A surface made largely of helices, with charged side chains scattered among hydrophobic ones, poses a mixed chemical problem: a binder must cover the greasy patches without stranding the charges beside them. Here that surface belongs to the small subunit of exodeoxyribonuclease 7 from Candidatus Cloacimonadota, and the binder is an antibody Fv. All structures and binding outcomes below are computational estimates, and none has been measured.

The target sequence is: MENTNPEELSFEEALKALEEIVDRLSNNANNLDEMLKLYARGVEYLKRCQAKLGEAEARIKILSEELPGKIQEMSNGS

The starting antibody is: VH: EVKLVESGGGLVKPGGSLKLSCAASGFNFSSYEMSWIRQTPEKRLEWVATIMMNPDIKYYPDSVKGRFTISKDNARNTLYLQMSSLRSGDTALYYCTRLSLAILGLDVWGQGTTVTVSS VL: DVLMTQTPLSLPVSLGDQASISCRSSQSLVLSSSLTYLEWYLQKPGQSPKLLIYKASNRFSGVPDRFSGSGSGTDFTLKISRVEAEDLGVYYCFQNFFTNDTFGSGTKLEIK

This is the structural model for those sequences.
Amino acid sequence: MENTNPEELSFEEALKALEEIVDRLSNNANNLDEMLKLYARGVEYLKRCQAKLGEAEARIKILSEELPGKIQEMSNGS
Amino acid sequence: EVKLVESGGGLVKPGGSLKLSCAASGFNFSSYEMSWIRQTPEKRLEWVATIMMNPDIKYYPDSVKGRFTISKDNARNTLYLQMSSLRSGDTALYYCTRLSLAILGLDVWGQGTTVTVSS
Amino acid sequence: DVLMTQTPLSLPVSLGDQASISCRSSQSLVLSSSLTYLEWYLQKPGQSPKLLIYKASNRFSGVPDRFSGSGSGTDFTLKISRVEAEDLGVYYCFQNFFTNDTFGSGTKLEIK
Repeated sequence: MENTNPEELSFEEALKALEEIVDRLSNNANNLDEMLKLYARGVEYLKRCQAKLGEAEARIKILSEELPGKIQEMSNGS
Repeated sequence: EVKLVESGGGLVKPGGSLKLSCAASGFNFSSYEMSWIRQTPEKRLEWVATIMMNPDIKYYPDSVKGRFTISKDNARNTLYLQMSSLRSGDTALYYCTRLSLAILGLDVWGQGTTVTVSS
Repeated sequence: DVLMTQTPLSLPVSLGDQASISCRSSQSLVLSSSLTYLEWYLQKPGQSPKLLIYKASNRFSGVPDRFSGSGSGTDFTLKISRVEAEDLGVYYCFQNFFTNDTFGSGTKLEIK
């Protein structure tokens, strides 16, 4: 429920859309033109997922550098 | 302030050609699927063309296939519709629209530009 | 091609009435059990169409909660619980899932 803005997709929403597109391409697409349209949209959902993962990786890297400093501060204060 | 502004409409004789433009602003133009939708004098809405974010991927209904070409210039943030072999049935108000991938809906429409095909 | 059949074509109402508009597609618009590619648009006189409902049942930003969409598969309904003067105009259903995007013929909501 954290992303209710219809112009913004969360990672989970983009991943779900991508998974559903892949499933239809695997099981249910009826002709080449429909497959190409689904593929084109799938690529865009994939790019959104990759962007969100990149943002998360960058944030985790920042936090991973801060955590040892916080642990050291706690040790020095003991 | 996301905005789409169409231009290039006018009066054309049957068999003629016309090129419509749609100037886009306020969003990352290259990141959106774009379409032309027309409204006939009878107030029916008819889809005319779609260009995907990969601009080599384009779709048209049979009624305009081979006569109309959608294209875009990402450097100028402009969508185009090249129309040829125009017929009286092509008389309409032509809208430029943007598809939001988050909602899979046409979330922005221009005001339209009128094409009249008459002898 | 996917055909989109709207009924009624004209819907006269009194202000405050409930209104119900039907849209039927010739093919299923369901990608998954939770994902349906059906939209509703309202065009007021002299204006461009505006998105009301996306994915069959989700209200677009700024759309009052008196509008609700429902349905699945091939049969869809737009309901307005209490019609106001600003709701008058022509309503269109639309699908953009297949390569041939299709609008319904429109339903004119007008005062009795």

Numbering runs sequentially along each chain, without an antibody numbering scheme. Binder residues are marked heavy or light, and all others belong to the target. Each candidate is compared with the parent sequence, the best design up to that point.

In the starting model, the heavy CDR-H3 loop lies against the target's Pro6 to Leu9 loop and the helical face bearing Arg41, Glu44 and Tyr45. Light CDR-L1 meets Glu20 and Arg24, while light CDR-L3 gathers around Lys37.

The first candidate combines heavy S100V with light S32Y. Heavy Ser100 only grazes Pro6, whereas light Ser32 hydrogen-bonds to Glu20. Predicted affinity decreases, and no reliable bound structure emerges. Tyrosine may be too long to reproduce the serine's close hydrogen bond, though the valine could also be responsible.

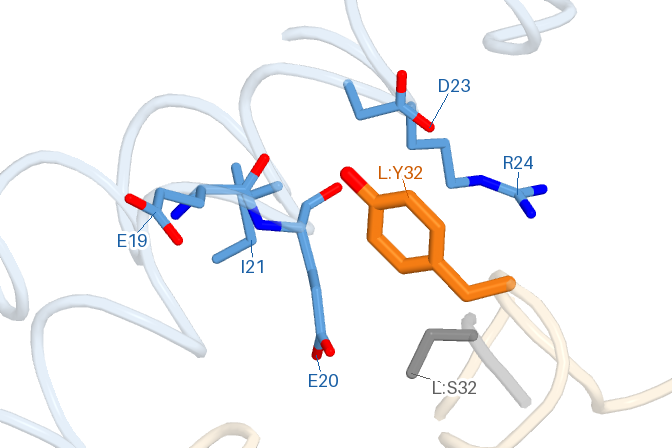
Light S32Y near target Glu20, Asp23 and Arg24, overlaid on the parent's pose, with the old side chain gray, the new one orange and target residues blue. The close-ups each come from a single predicted structure, whose polar contacts are dashed; the text goes by what most predictions agree on, which may be fewer bonds.

Next come light Y54W, at a framework position that brushes Pro6, and light F60H, at a CDR-L2 position out of contact with the target. The ranking is essentially unchanged, so the parent sequence stays. Neither new ring makes a lasting contact, which probably explains the indifference.

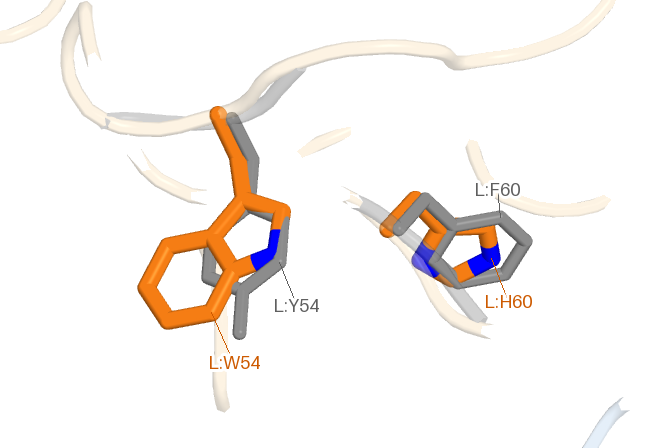
Light Y54W and F60H, with the old binder overlaid on the new pose and no target residue near enough to draw.

Heavy L101S replaces a CDR-H3 leucine that nestles against Arg41, Glu44 and Tyr45 and hydrogen-bonds to Tyr45 through its backbone. The calculation strongly disfavors it and cannot place the antibody with confidence. This lone edit is informative: serine can offer the same backbone, so the likely loss is leucine's hydrophobic cover over the aromatic ring and the aliphatic stems of the charged residues.

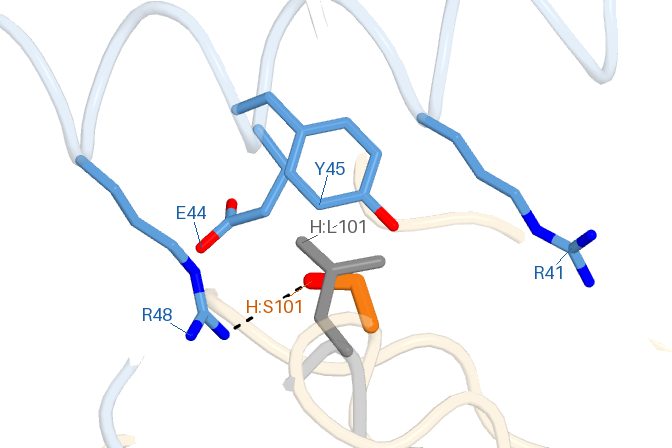
Heavy L101S beside target Arg41, Glu44, Tyr45 and Arg48.

Heavy A102S adds a hydroxyl to an alanine resting on Glu7 and Leu9, and light D101R reverses a charge that pairs with Lys37. The pair ranks far worse, with no dependable pose. Repulsion between arginine and Lys37 is a plausible cause, but the serine's share is unknown.

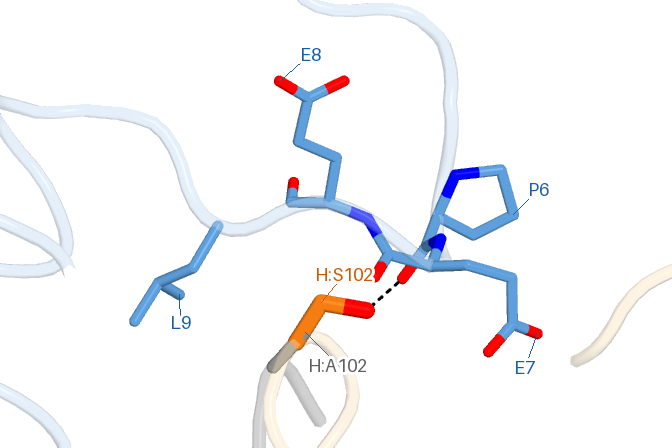
Heavy A102S beside the target loop from Pro6 to Leu9.

Heavy E33H alters the salt-bridge partner of Arg41, while light S32T and L35E change residues touching Glu20. Predicted affinity falls sharply, and the binding geometry becomes uncertain. Giving up an ion pair and placing a carboxylate near Glu20 could each be costly.

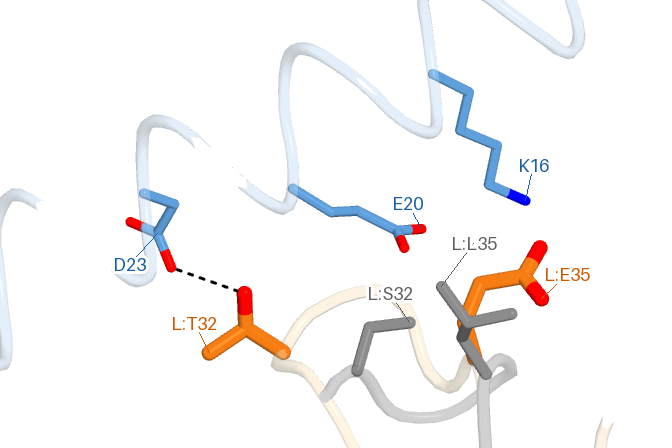
Light L35E and S32T near target Lys16, Glu20 and Asp23.

In CDR-H2, heavy M53P changes a methionine lying against Glu44, and heavy I57Y an isoleucine at the fringe of Leu36 and Ala40. This candidate ranks better and becomes the parent sequence. The proline keeps the Glu44 contact, and the tyrosine settles against Tyr39 and Ala40. A broader ring may cover that hydrophobic patch better and proline may stiffen the loop, but their contributions are not separated.

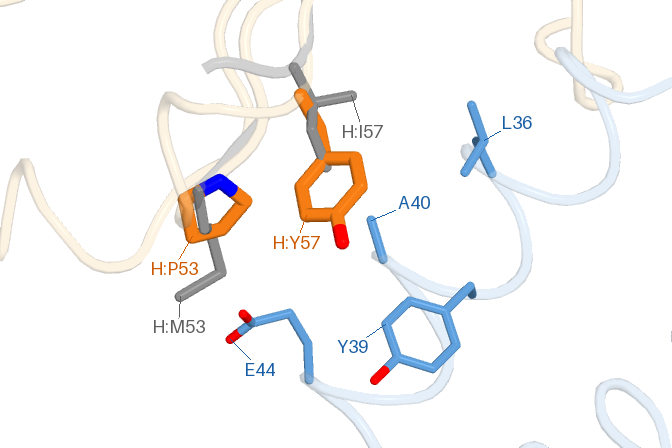
Heavy I57Y and M53P with target Leu36, Tyr39, Ala40 and Glu44.

Light L35F enlarges a leucine that, in this parent, rests on Ala17. Predicted affinity decreases. Yet the phenylalanine touches Lys16 and Glu20 as well as Ala17, and light Ser34 gains a hydrogen bond to Lys16. These contacts do not explain the decline, a reminder that touching more need not mean fitting better.

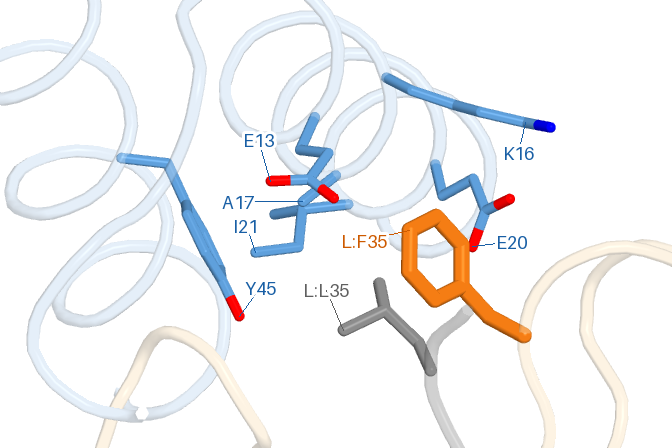
Light L35F among target residues including Lys16, Ala17 and Glu20.

Heavy L101P, heavy D107I and light N96G are tried together. The leucine lies against Glu44 and Tyr45, the aspartate is away from the target, and the asparagine's backbone bonds to Arg41. The combination is disfavored by the calculation. The backbone bonds to Tyr45 and Arg41 survive, but proline loses the leucine's packing, again suggesting that this side chain matters, although the other edits may contribute.

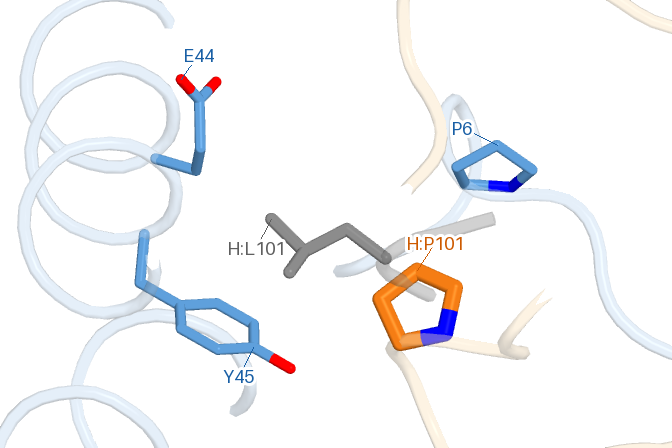
Heavy L101P with target Pro6, Glu44 and Tyr45.

Heavy P53Y, heavy A102L and light S34K all introduce larger side chains. The proline touches Glu44, the alanine touches Glu7 and Leu9, and the serine hydrogen-bonds to Glu20. The result ranks much worse, and no convincing complex forms. Crowding at any of these sites could be the cause.

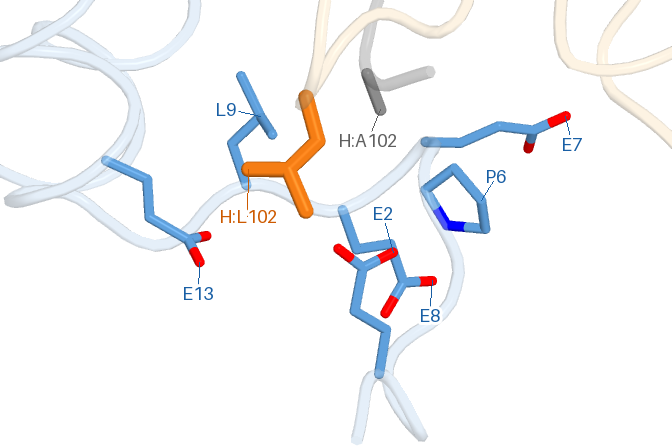
Heavy A102L near target Pro6, Glu7, Glu8 and Leu9.

Heavy P53M restores methionine beside Glu44, and heavy A102S revisits the alanine against Glu7 and Leu9. Predicted affinity goes down. Methionine still reaches Glu44, while serine keeps Leu9 but loses Glu7. Either a looser CDR-H2 or a less snug fit against the target loop would account for this.

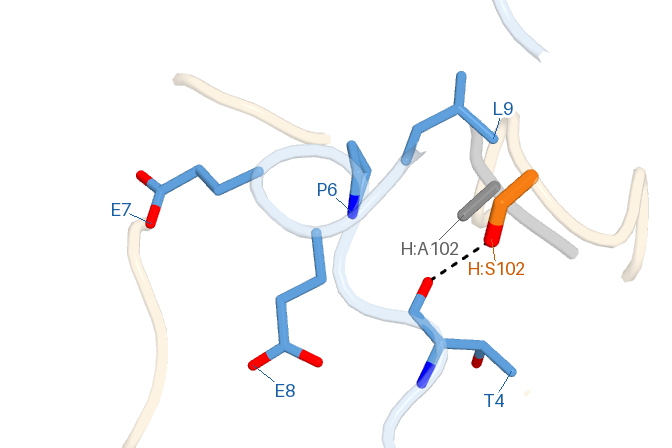
Heavy A102S near target Thr4 and Pro6 to Leu9.

The next candidate carries light S32Y, N96S and F98M, at positions that respectively bond to Glu20, bond to Arg41 through the backbone, and lean on Glu34. It ranks worse. The Arg41 bond persists, but the tyrosine contacts Asp23 instead of Glu20, and the methionine contacts Arg24 instead of Glu34. The lost Glu20 hydrogen bond is one reasonable suspect.

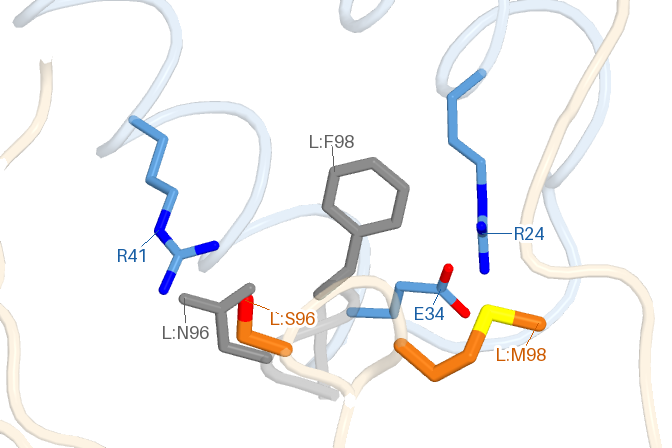
Light F98M and N96S near target Arg24, Glu34 and Arg41, with the old binder overlaid on the new pose.

Heavy I103L moves the branch point of a CDR-H3 side chain that only skims Glu7. Predicted affinity increases, and the edit is carried forward. Leucine now lies firmly against Glu7. Elsewhere, heavy Thr50 bonds to Lys37 and heavy Leu99 meets Arg41, while light-chain contacts with Asp33 and Glu34 fade. Because the two side chains are isomers, better shape matching is the likely explanation.

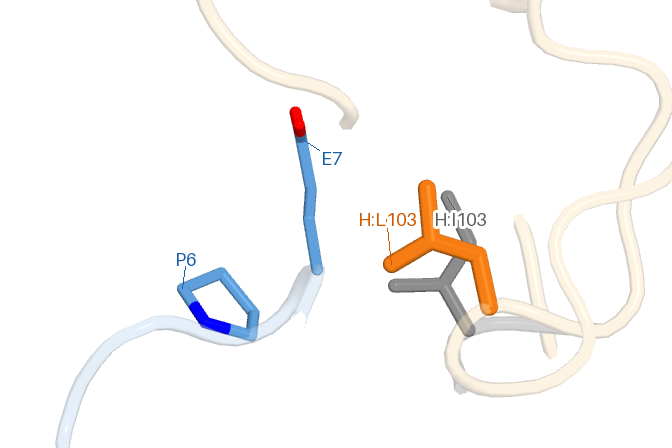
Heavy I103L beside target Pro6 and Glu7.

Light L35F is now tried in this new parent, where the leucine still rests on Ala17. The calculation disfavors it here too. The ring keeps Ala17, and a few contacts appear elsewhere, but heavy Thr50 and Leu99 lose theirs with Lys37 and Arg41. The extra bulk may subtly change how the whole antibody sits.

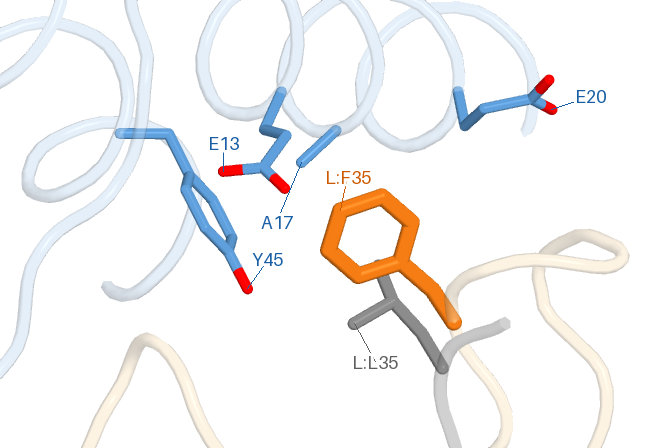
Light L35F with target Glu13, Ala17, Glu20 and Tyr45.

The same light L35F edit next accompanies heavy Y59F and light Y37F, which remove hydroxyls from rings touching Leu36 and Lys37, and Leu38, respectively. This set ranks below the parent sequence. Heavy Phe59 keeps its contacts and light Phe35 stays on Ala17, but light Phe37 loses Leu38. Since L35F is disfavored alone, the result says little about the hydroxyls.

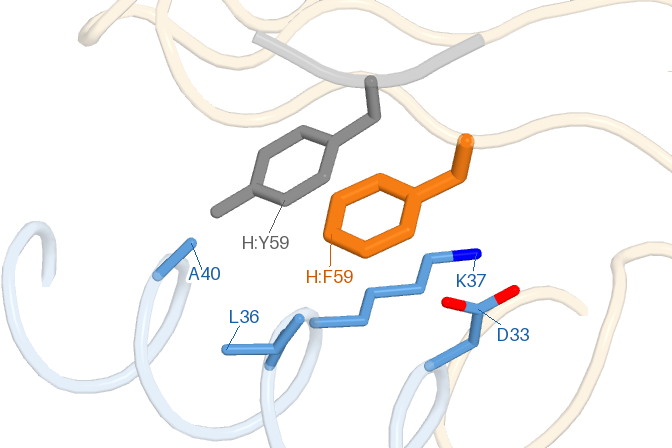
Heavy Y59F with target Asp33, Leu36, Lys37 and Ala40.

Heavy L103D puts a carboxylate in place of the leucine against Glu7, and light L35I reshapes the leucine on Ala17. Predicted affinity drops steeply. The antibody shifts, the aspartate makes no persistent contact, and the isoleucine meets Glu20. Repulsion from the acidic target loop is a likely contributor.

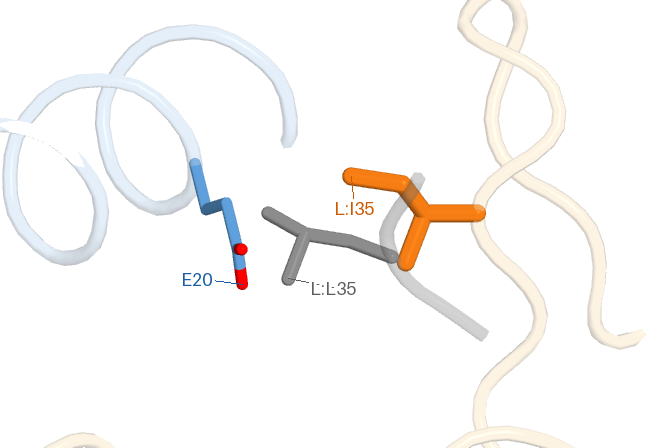
Light L35I near target Glu20, with the old binder overlaid on the new pose.

Heavy Y59F, light T99N and light D101S all surround Lys37. The tyrosine lies against Leu36 and Lys37, the threonine bonds to the backbone of Glu34, Leu36 and Lys37, and the aspartate forms a salt bridge with Lys37. The calculation favors this candidate, which becomes the parent sequence. Phenylalanine retains the packing, asparagine extends the backbone bonding to Asp33, and serine hydrogen-bonds to Lys37. Heavy Tyr57 also regains Tyr39 and Ala40, though a few contacts lapse elsewhere. The amide may suit the exposed backbone at the start of this helix. No single edit can take the credit, but the salt bridge appears dispensable in this setting.

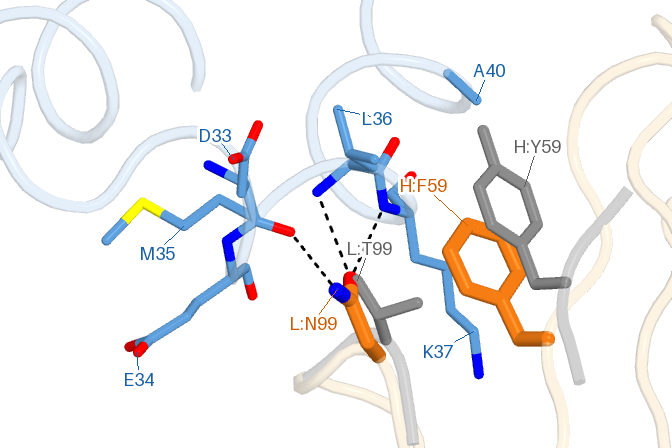
Light T99N and heavy Y59F with target Asp33 to Lys37 and Ala40.

Heavy L101R is combined with light S32T and Y37I. The leucine is now surrounded by Leu9, Arg41, Glu44, Tyr45 and Arg48, the serine bonds to Glu20, and the tyrosine lightly touches Leu38 and Arg41. The candidate ranks far worse. The pose moves, the arginine and isoleucine lose contact with the target, and the threonine ends up against Lys16. A positive charge probably fits poorly between Arg41 and Arg48, though the light-chain edits may add to the cost.

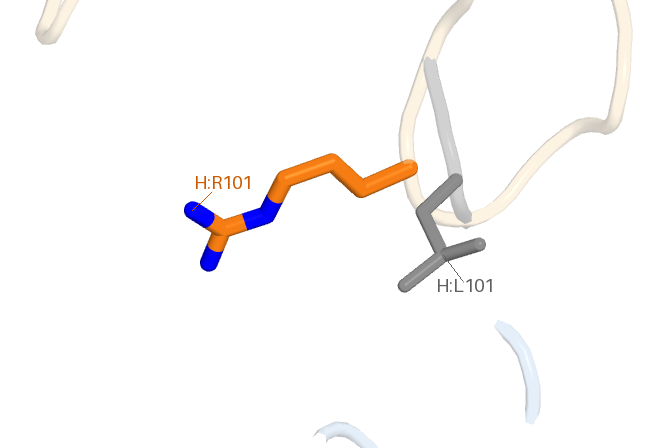
Heavy L101R, with the old binder overlaid on the new pose and no target residue near enough to draw.

The best design overall carries heavy M53P, I57Y, Y59F and I103L with light T99N and D101S. It ranks far better than the start, and its predicted interface is moderately confident.

Its sequence is: VH: EVKLVESGGGLVKPGGSLKLSCAASGFNFSSYEMSWIRQTPEKRLEWVATIMPNPDYKFYPDSVKGRFTISKDNARNTLYLQMSSLRSGDTALYYCTRLSLALLGLDVWGQGTTVTVSS VL: DVLMTQTPLSLPVSLGDQASISCRSSQSLVLSSSLTYLEWYLQKPGQSPKLLIYKASNRFSGVPDRFSGSGSGTDFTLKISRVEAEDLGVYYCFQNFFNNSTFGSGTKLEIK

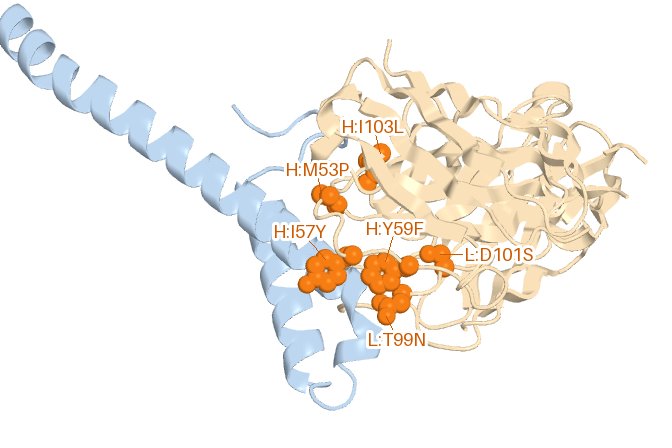
The final complex, with the target pale blue, the binder pale orange and side chains that differ from the start as orange spheres.

Against this target, the predictions favor hydrophobic side chains of well-matched shape. The clearest evidence supports leucine at heavy 101 against Tyr45 and its charged neighbors, leucine at heavy 103 against Glu7, and leucine over phenylalanine at light 35. Grouped edits suggest a small alanine at heavy 102, proline at heavy 53, and aromatic rings at heavy 57 and 59 over the patch from Leu36 to Ala40.

Around these, the favored design keeps compact polar partners: heavy Glu33 for Arg41, light Ser32 for Glu20, light Asn99 for the backbone from Asp33 to Lys37, and light Ser101 for Lys37. The calculations argue against shrinking or charging heavy 101 and adding bulk in light CDR-L1. More tentatively, they warn against placing acids beside Glu7 or Glu20, or a positive charge beside Lys37.